# Substitutions in a minibinder against a DUF2188 domain-containing protein

The target is a DUF2188 domain-containing protein from Methylobacterium.

Target sequence: MEAEVDWSRYAVVHWTVDLQPDRGELRRCGRTRAFAGLAEAVLFATELNGPQRQTARVDCGGQTYHLPAIERFVTRSDFPHREESEAA

Starting binder sequence: VPELAGAEFENERLQREAGVSERDANGFAFHLALVFDPESTLAQLRESRRVLERILRAFERNPELANSEMGRFLKLLVRRARRVVREAERRN

Every structure and outcome here is a computed prediction, with no measurement behind it.

## Step 1: Glu8 and Leu34

The binder takes glutamine in place of Glu8, a strand residue lying against target Trp15 and Arg33, and asparagine in place of Leu34, which grazes target Gly61 and Gly62 from helix 3. The variant greatly underperforms in silico, so the start remains the running best. No reliable complex is predicted, and the cause could lie with either substitution.

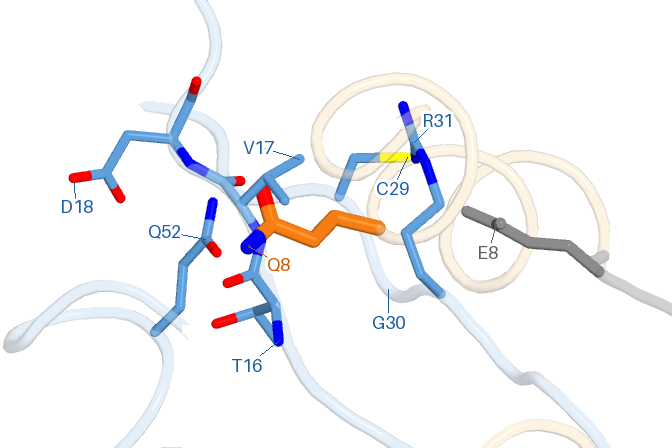
Glutamine in place of Glu8, overlaid on the earlier pose near target Gly30 and Arg31, with the old side chain gray, the new one orange and target residues blue. The close-ups each come from a single predicted structure, whose polar contacts are dashed; the description keeps to bonds found in a majority of the models.

## Step 2: Phe9 and Phe36

Serine goes in place of Phe9, whose backbone pairs with that of target Thr32, and tyrosine in place of Phe36, which rests on target Tyr10 from helix 3. The pair is expected to hurt badly and is dropped. The binder finds no dependable pose. Serine could make the same backbone bond, so any harm at position 9 may come from losing the ring.

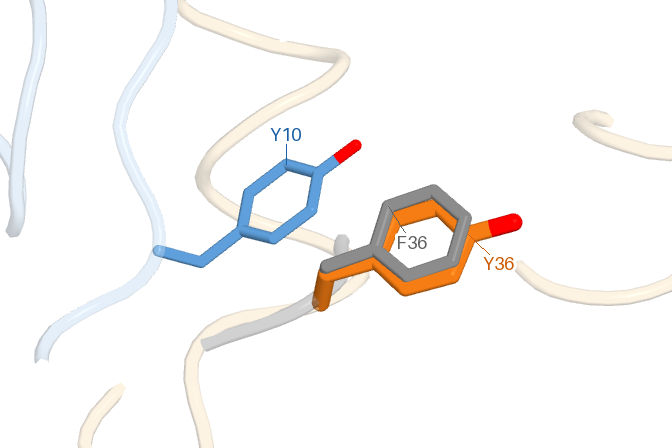
Tyrosine in place of Phe36, overlaid on the earlier pose beside target Tyr10.

## Step 3: Glu12 and Phe36

This step puts aspartate in place of Glu12 and methionine in place of Phe36. In helix 2, Glu12 forms a salt bridge with target Arg27 and touches Cys29, while Phe36 meets target Tyr10. The result outperforms the start in silico and becomes the running best. Asp12 stays against Cys29 but trades the salt bridge for a hydrogen bond to the backbone of target Gly30, and Met36 keeps the Tyr10 contact. A shorter side chain may suit the target's strand edge, or flexible methionine may fit the ring better.

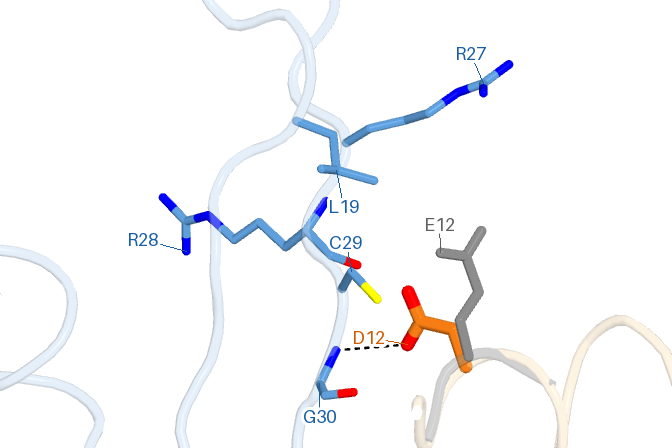
Aspartate in place of Glu12, with target Arg27, Cys29 and Gly30.

## Step 4: Ala29 and Glu39

Glutamine in place of Ala29 accompanies aspartate in place of Glu39. Ala29, in helix 3, sits against target Val12; the loop residue Glu39 pairs with target Arg9 but lies near the like charge of Asp6. The combination is computed to be highly unfavorable and is discarded. No trustworthy pose emerges, though glutamine may be too large for the space beside Val12.

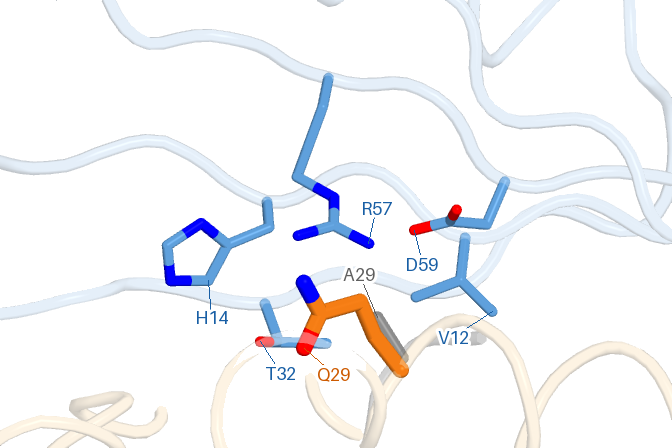
Glutamine in place of Ala29, with target Val12, His14 and Asp59.

## Step 5: Phe30 and Glu39

Next come tryptophan in place of Phe30 and tyrosine in place of Glu39, the partner of target Arg9. From helix 3, Phe30 touches target Asp59 and Gly62, and its backbone hydrogen-bonds to Asp59. Predicted binding is about level, and the running best stands. Trp30 keeps those contacts and reaches target Gln63, while Tyr39 leans on Arg9 without a salt bridge. Binder Glu10 leaves target Cys29, so gains and losses may cancel.

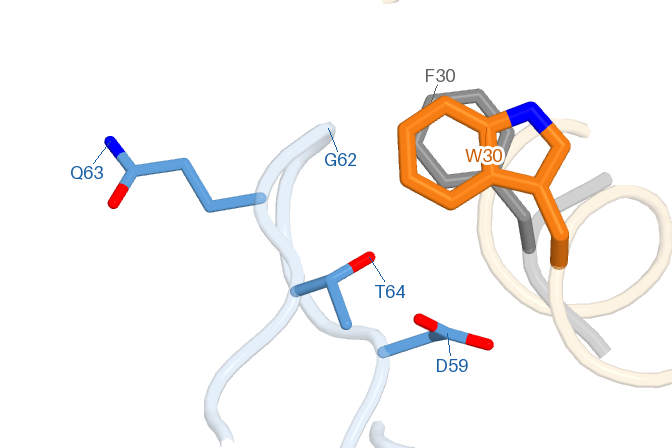
Tryptophan in place of Phe30, with target Asp59, Gly62 and Gln63.

## Step 6: Leu34 and Met36

Helix 3 receives threonine in place of Leu34, which skims target Gly61 and Gly62, and isoleucine in place of Met36, which contacts target Tyr10. Together they are predicted to weaken binding sharply, and neither is kept. Ile36 still meets Tyr10, and Thr34 has no lasting target contact. Such small differences hardly explain the loss, but both new residues branch at the beta carbon, which may destabilize the helix.

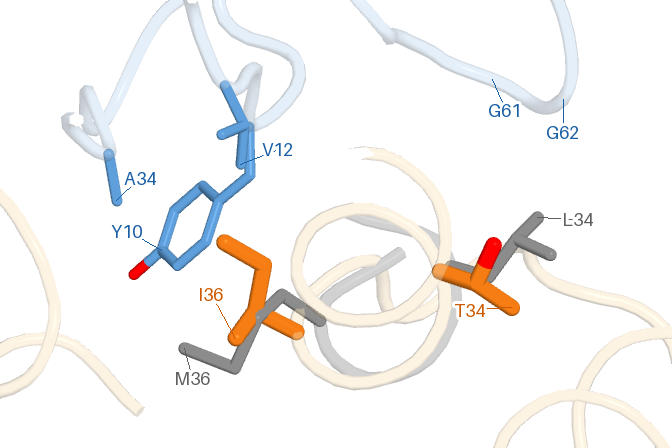
Isoleucine in place of Met36 and threonine in place of Leu34, with target Tyr10, Gly61 and Gly62.

## Step 7: Gly6 and Ala29

Aspartate goes in place of Gly6, a helix 1 residue bonded backbone to backbone with target Ala34, and valine in place of Ala29, beside target Val12. This design underperforms by a wide margin in silico and is set aside. Asp6 forms a salt bridge with target Arg33, and Val29 touches both Val12 and His14. However, binder positions 6 and 7 lose their backbone bonds to Ala34, and Glu8 no longer lies against target Trp15 and Arg33. The larger side chains may push the binder out of position.

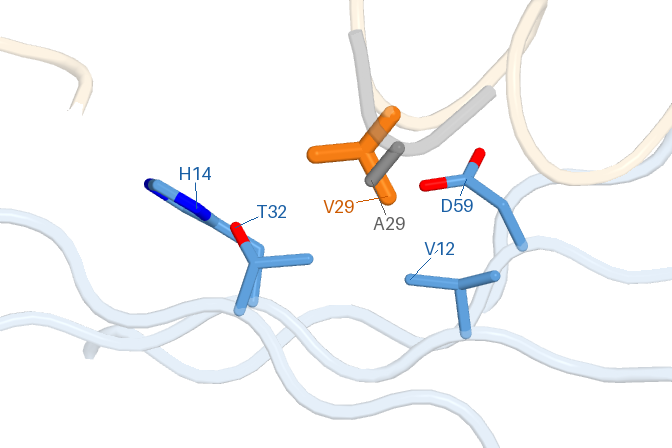
Valine in place of Ala29, with target Val12 and His14.

## Step 8: Ala29 and Phe30

Glutamine in place of Ala29 now joins tryptophan in place of Phe30. The alanine faces target Val12, and the phenylalanine covers target Asp59 and Gly62. The pair is expected to hurt severely, leaving the running best unchanged. No credible complex is modelled. Since tryptophan is tolerated in step 5 and glutamine also features in step 4, suspicion falls on glutamine.

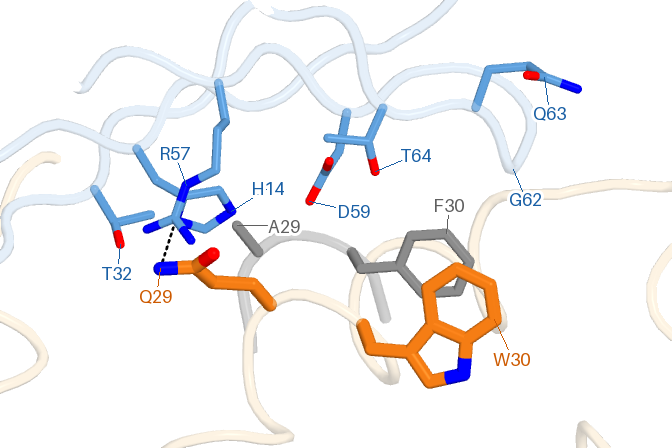
Glutamine in place of Ala29 and tryptophan in place of Phe30, with target His14, Asp59 and Gln63.

## Step 9: Ala7 and Phe30

The binder takes histidine in place of Ala7, a loop residue whose backbone pairs with target Ala34, and threonine in place of Phe30, over target Asp59 and Gly62. The change is computed to be unfavorable and is not retained. His7 loses the backbone bond, while Thr30 hydrogen-bonds to Asp59 but lacks the ring's packing. Either loss could outweigh new contacts elsewhere, such as binder Phe9 against target Thr32.

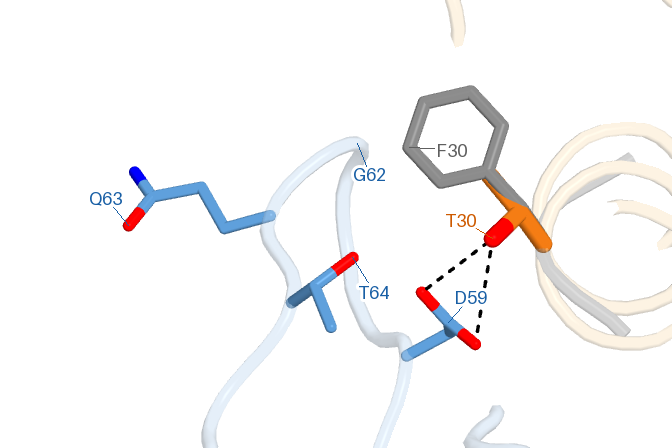
Threonine in place of Phe30, with target Asp59 and Gly62.

## Step 10: Leu4 and Leu32

Serine in place of Leu4 comes with proline in place of Leu32. In helix 1, the Leu4 backbone hydrogen-bonds to target Tyr10; in helix 3, Leu32 nestles against target Tyr10 and Val12. Binding is predicted to weaken greatly, and both are dropped. No pose is reliable. Proline lacks the amide hydrogen that a helix relies on, making it a plausible cause.

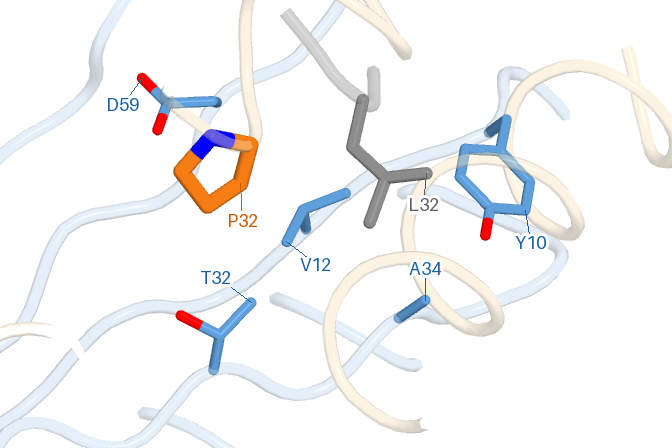
Proline in place of Leu32, overlaid on the earlier pose near target Tyr10 and Val12.

## Step 11: Asn11 and Asp37

The binder's loops receive leucine in place of Asn11, which hydrogen-bonds to target Gly30 and Thr32, and tyrosine in place of Asp37, which pairs with target Arg9. The computed effect is roughly neutral, so the running best stays. Leu11 keeps the Gly30 backbone bond and touches target His14 but gives up Thr32. Tyr37 lies against target Arg9 and Gly61. New packing may offset the lost polar contacts, which include the Arg9 salt bridges from binder positions 37 and 39.

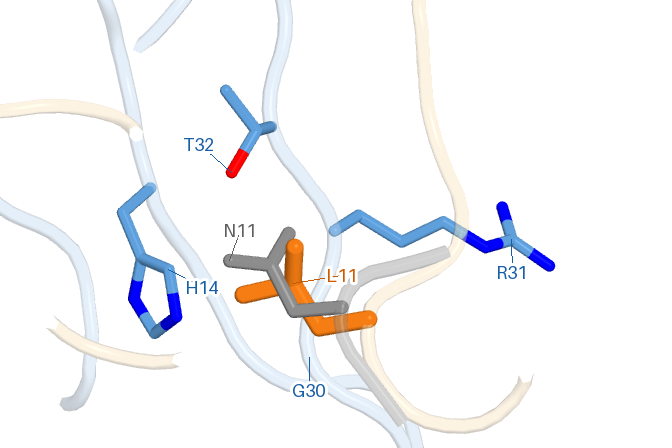
Leucine in place of Asn11, with target His14, Gly30 and Thr32.

## Step 12: Asn11 and Asp12

Serine goes in place of Asn11, bonded to target Gly30 and Thr32, and threonine in place of Asp12, which contacts target Cys29 and Gly30. These substitutions are expected to help, and both enter the running best. Ser11 preserves the asparagine's bonds, while Thr12 hydrogen-bonds to target His14 and pairs backbones with Gly30. Small hydroxyl side chains may let this segment fit more closely, compensating for the lost salt bridge between binder Glu10 and target Arg31 and the lost bond between binder Phe30 and target Asp59.

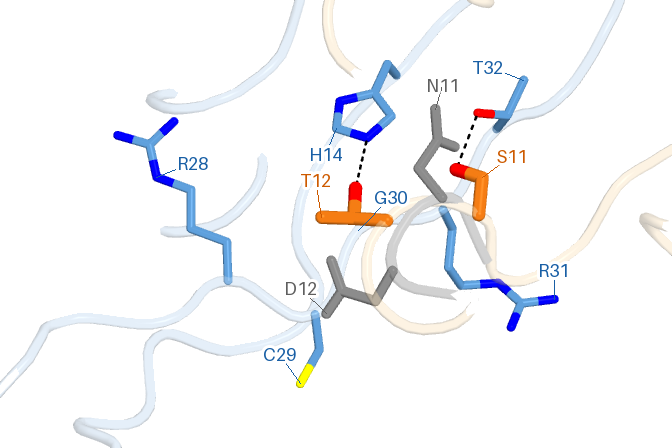
Serine in place of Asn11 and threonine in place of Asp12, with target His14, Gly30 and Thr32.

## Step 13: Asn26 and Leu34

Helix 3 takes phenylalanine in place of Asn26, whose backbone bonds to target Arg57, and lysine in place of Leu34, at the fringe of target Gly61 and Gly62. In silico, the variant underperforms heavily and is discarded. The Arg57 bond survives and Lys34 touches Gly62, so the contacts do not explain the result.

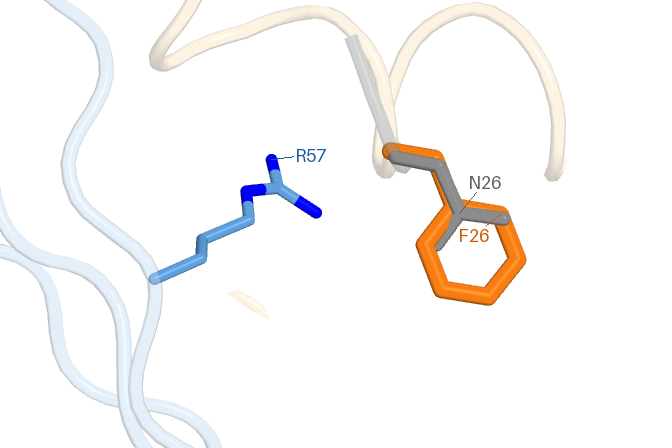
Phenylalanine in place of Asn26, with target Arg57.

## Step 14: Phe9 and Asp37

Histidine in place of Phe9 is combined with tryptophan in place of Asp37. Phe9 bonds to and rests on target Thr32, and Asp37 pairs with target Arg9. Computed to be strongly unfavorable, the variant goes no further. Its placement on the target is uncertain. Step 11 tolerates an aromatic residue at position 37, which points tentatively to the loss of Phe9.

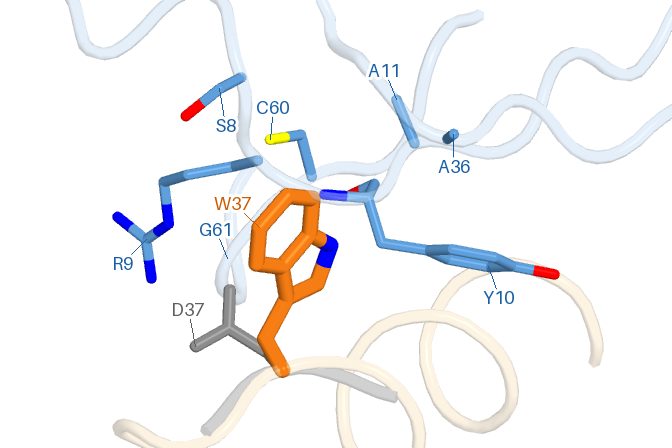
Tryptophan in place of Asp37, overlaid on the earlier pose near target Arg9 and Gly61.

## Step 15: Leu4 and Asp37

This step puts tryptophan in place of Leu4, whose backbone bonds to target Tyr10, and serine in place of Asp37, the partner of target Arg9. The pair is predicted to weaken binding and is not kept. Trp4 only brushes target Tyr10 and Ala34, and Ser37 makes no consistent contact. The missing hydrogen bond, the missing salt bridge or both may be responsible.

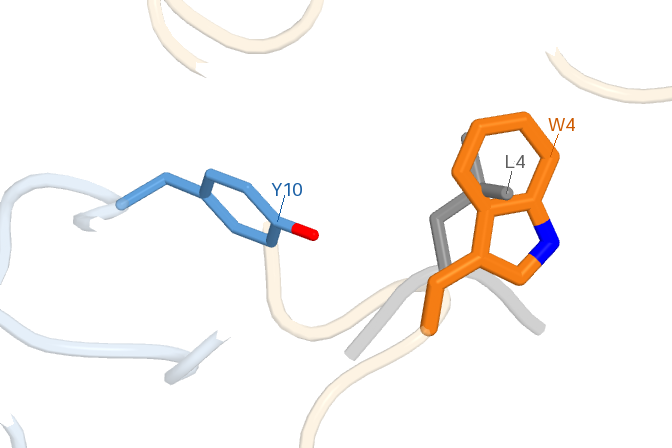
Tryptophan in place of Leu4, with target Tyr10.

## Step 16: Ala5 and Phe9

Isoleucine goes in place of Ala5, which lightly touches target Tyr10, Ala34 and Ala36 from helix 1, and glutamine in place of Phe9, the strand partner of target Thr32. This is expected to hurt greatly, and the running best holds. As with the earlier polar residues at position 9, no dependable pose results. Phenylalanine may support the binder's own fold, although Ile5 could also contribute to the loss.

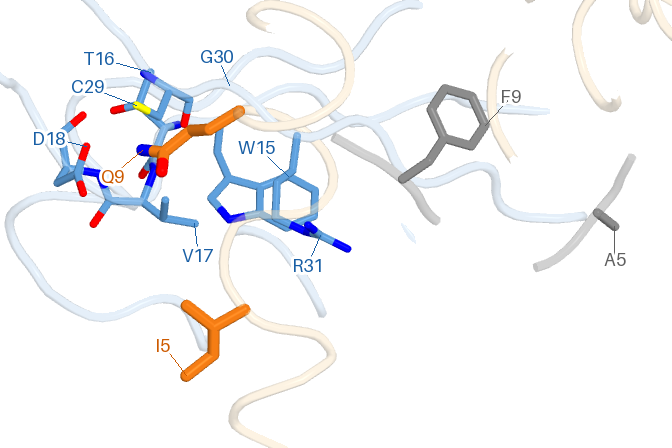
Isoleucine in place of Ala5 and glutamine in place of Phe9, overlaid on the earlier pose near target Trp15 and Arg31.

## Step 17: Glu8 and Glu39

Asparagine in place of Glu8 accompanies glutamine in place of Glu39. Glu8 touches target Trp15 and forms salt bridges with Arg31 and Arg33, while Glu39 pairs with target Arg9. The variant is predicted to strengthen binding and becomes the running best. Asn8 hydrogen-bonds to Arg31 through backbone and side chain and lies against Arg33, and Gln39 rests on Arg9. Binder Glu10 gains a bond to target Gly30, although Gly6 loses its bond to target Ala34. Hydrogen bonds along the strand may be worth more here than salt bridges.

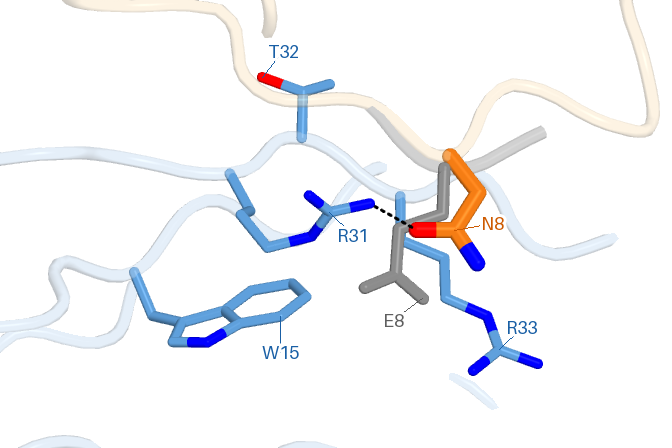
Asparagine in place of Glu8, with target Trp15, Arg31 and Arg33.

## Step 18: Phe9 and Asn26

The binder takes tryptophan in place of Phe9 and glutamate in place of Asn26, residues whose backbones bond to target Thr32 and Arg57 respectively. The design underperforms markedly in silico, and the running best is unchanged. Both backbone bonds persist, but binder Asn8 and Glu10 lose their hydrogen bonds to target Arg31 and Gly30. The larger ring, now against Thr32, may shift the strand, though Glu26 cannot be excluded.

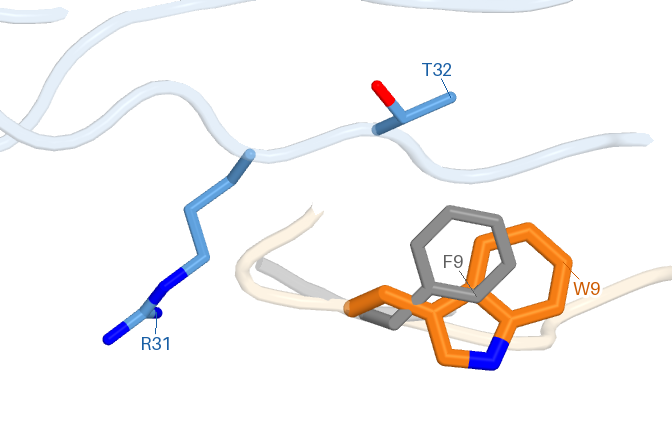
Tryptophan in place of Phe9, with target Arg31 and Thr32.

## What the predictions favor

The overall best design comes from step 17 and far outperforms the start in silico. It carries Asn8, Ser11, Thr12, Met36 and Gln39, and its interface is modelled with confidence.

Final binder sequence: VPELAGANFESTRLQREAGVSERDANGFAFHLALVMDPQSTLAQLRESRRVLERILRAFERNPELANSEMGRFLKLLVRRARRVVREAERRN

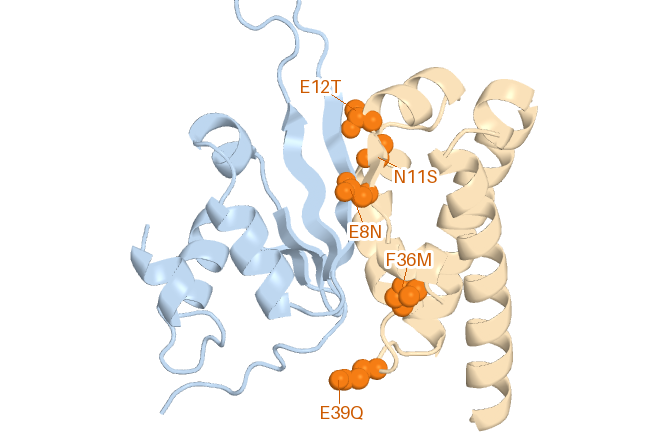
The whole final complex, with the target pale blue, the binder pale orange and side chains that differ from the start as orange spheres.

The predictions favor backbone pairing between binder positions 7 to 12 and target Gly30, Thr32 and Ala34. Compact, neutral hydrogen-bonding side chains suit positions 8, 11 and 12, where they reach target Arg31, Thr32 and His14. Phenylalanine is preferred at position 9.

On helix 3, they favor nonpolar contacts: a small alanine at 29 against target Val12, an aromatic ring at 30 and alanine at 33 against target Asp59, and leucine at 32 and methionine at 36 against target Tyr10. In the following loop, Asp37 supplies a salt bridge to target Arg9, while position 39 can be neutral.

The predictions argue against enlarging Ala29, putting proline in helix 3, replacing Phe9 or making Leu34 polar, and they suggest caution at Leu4 and Asn26. Because every step pairs its substitutions, these preferences for individual positions remain inferences.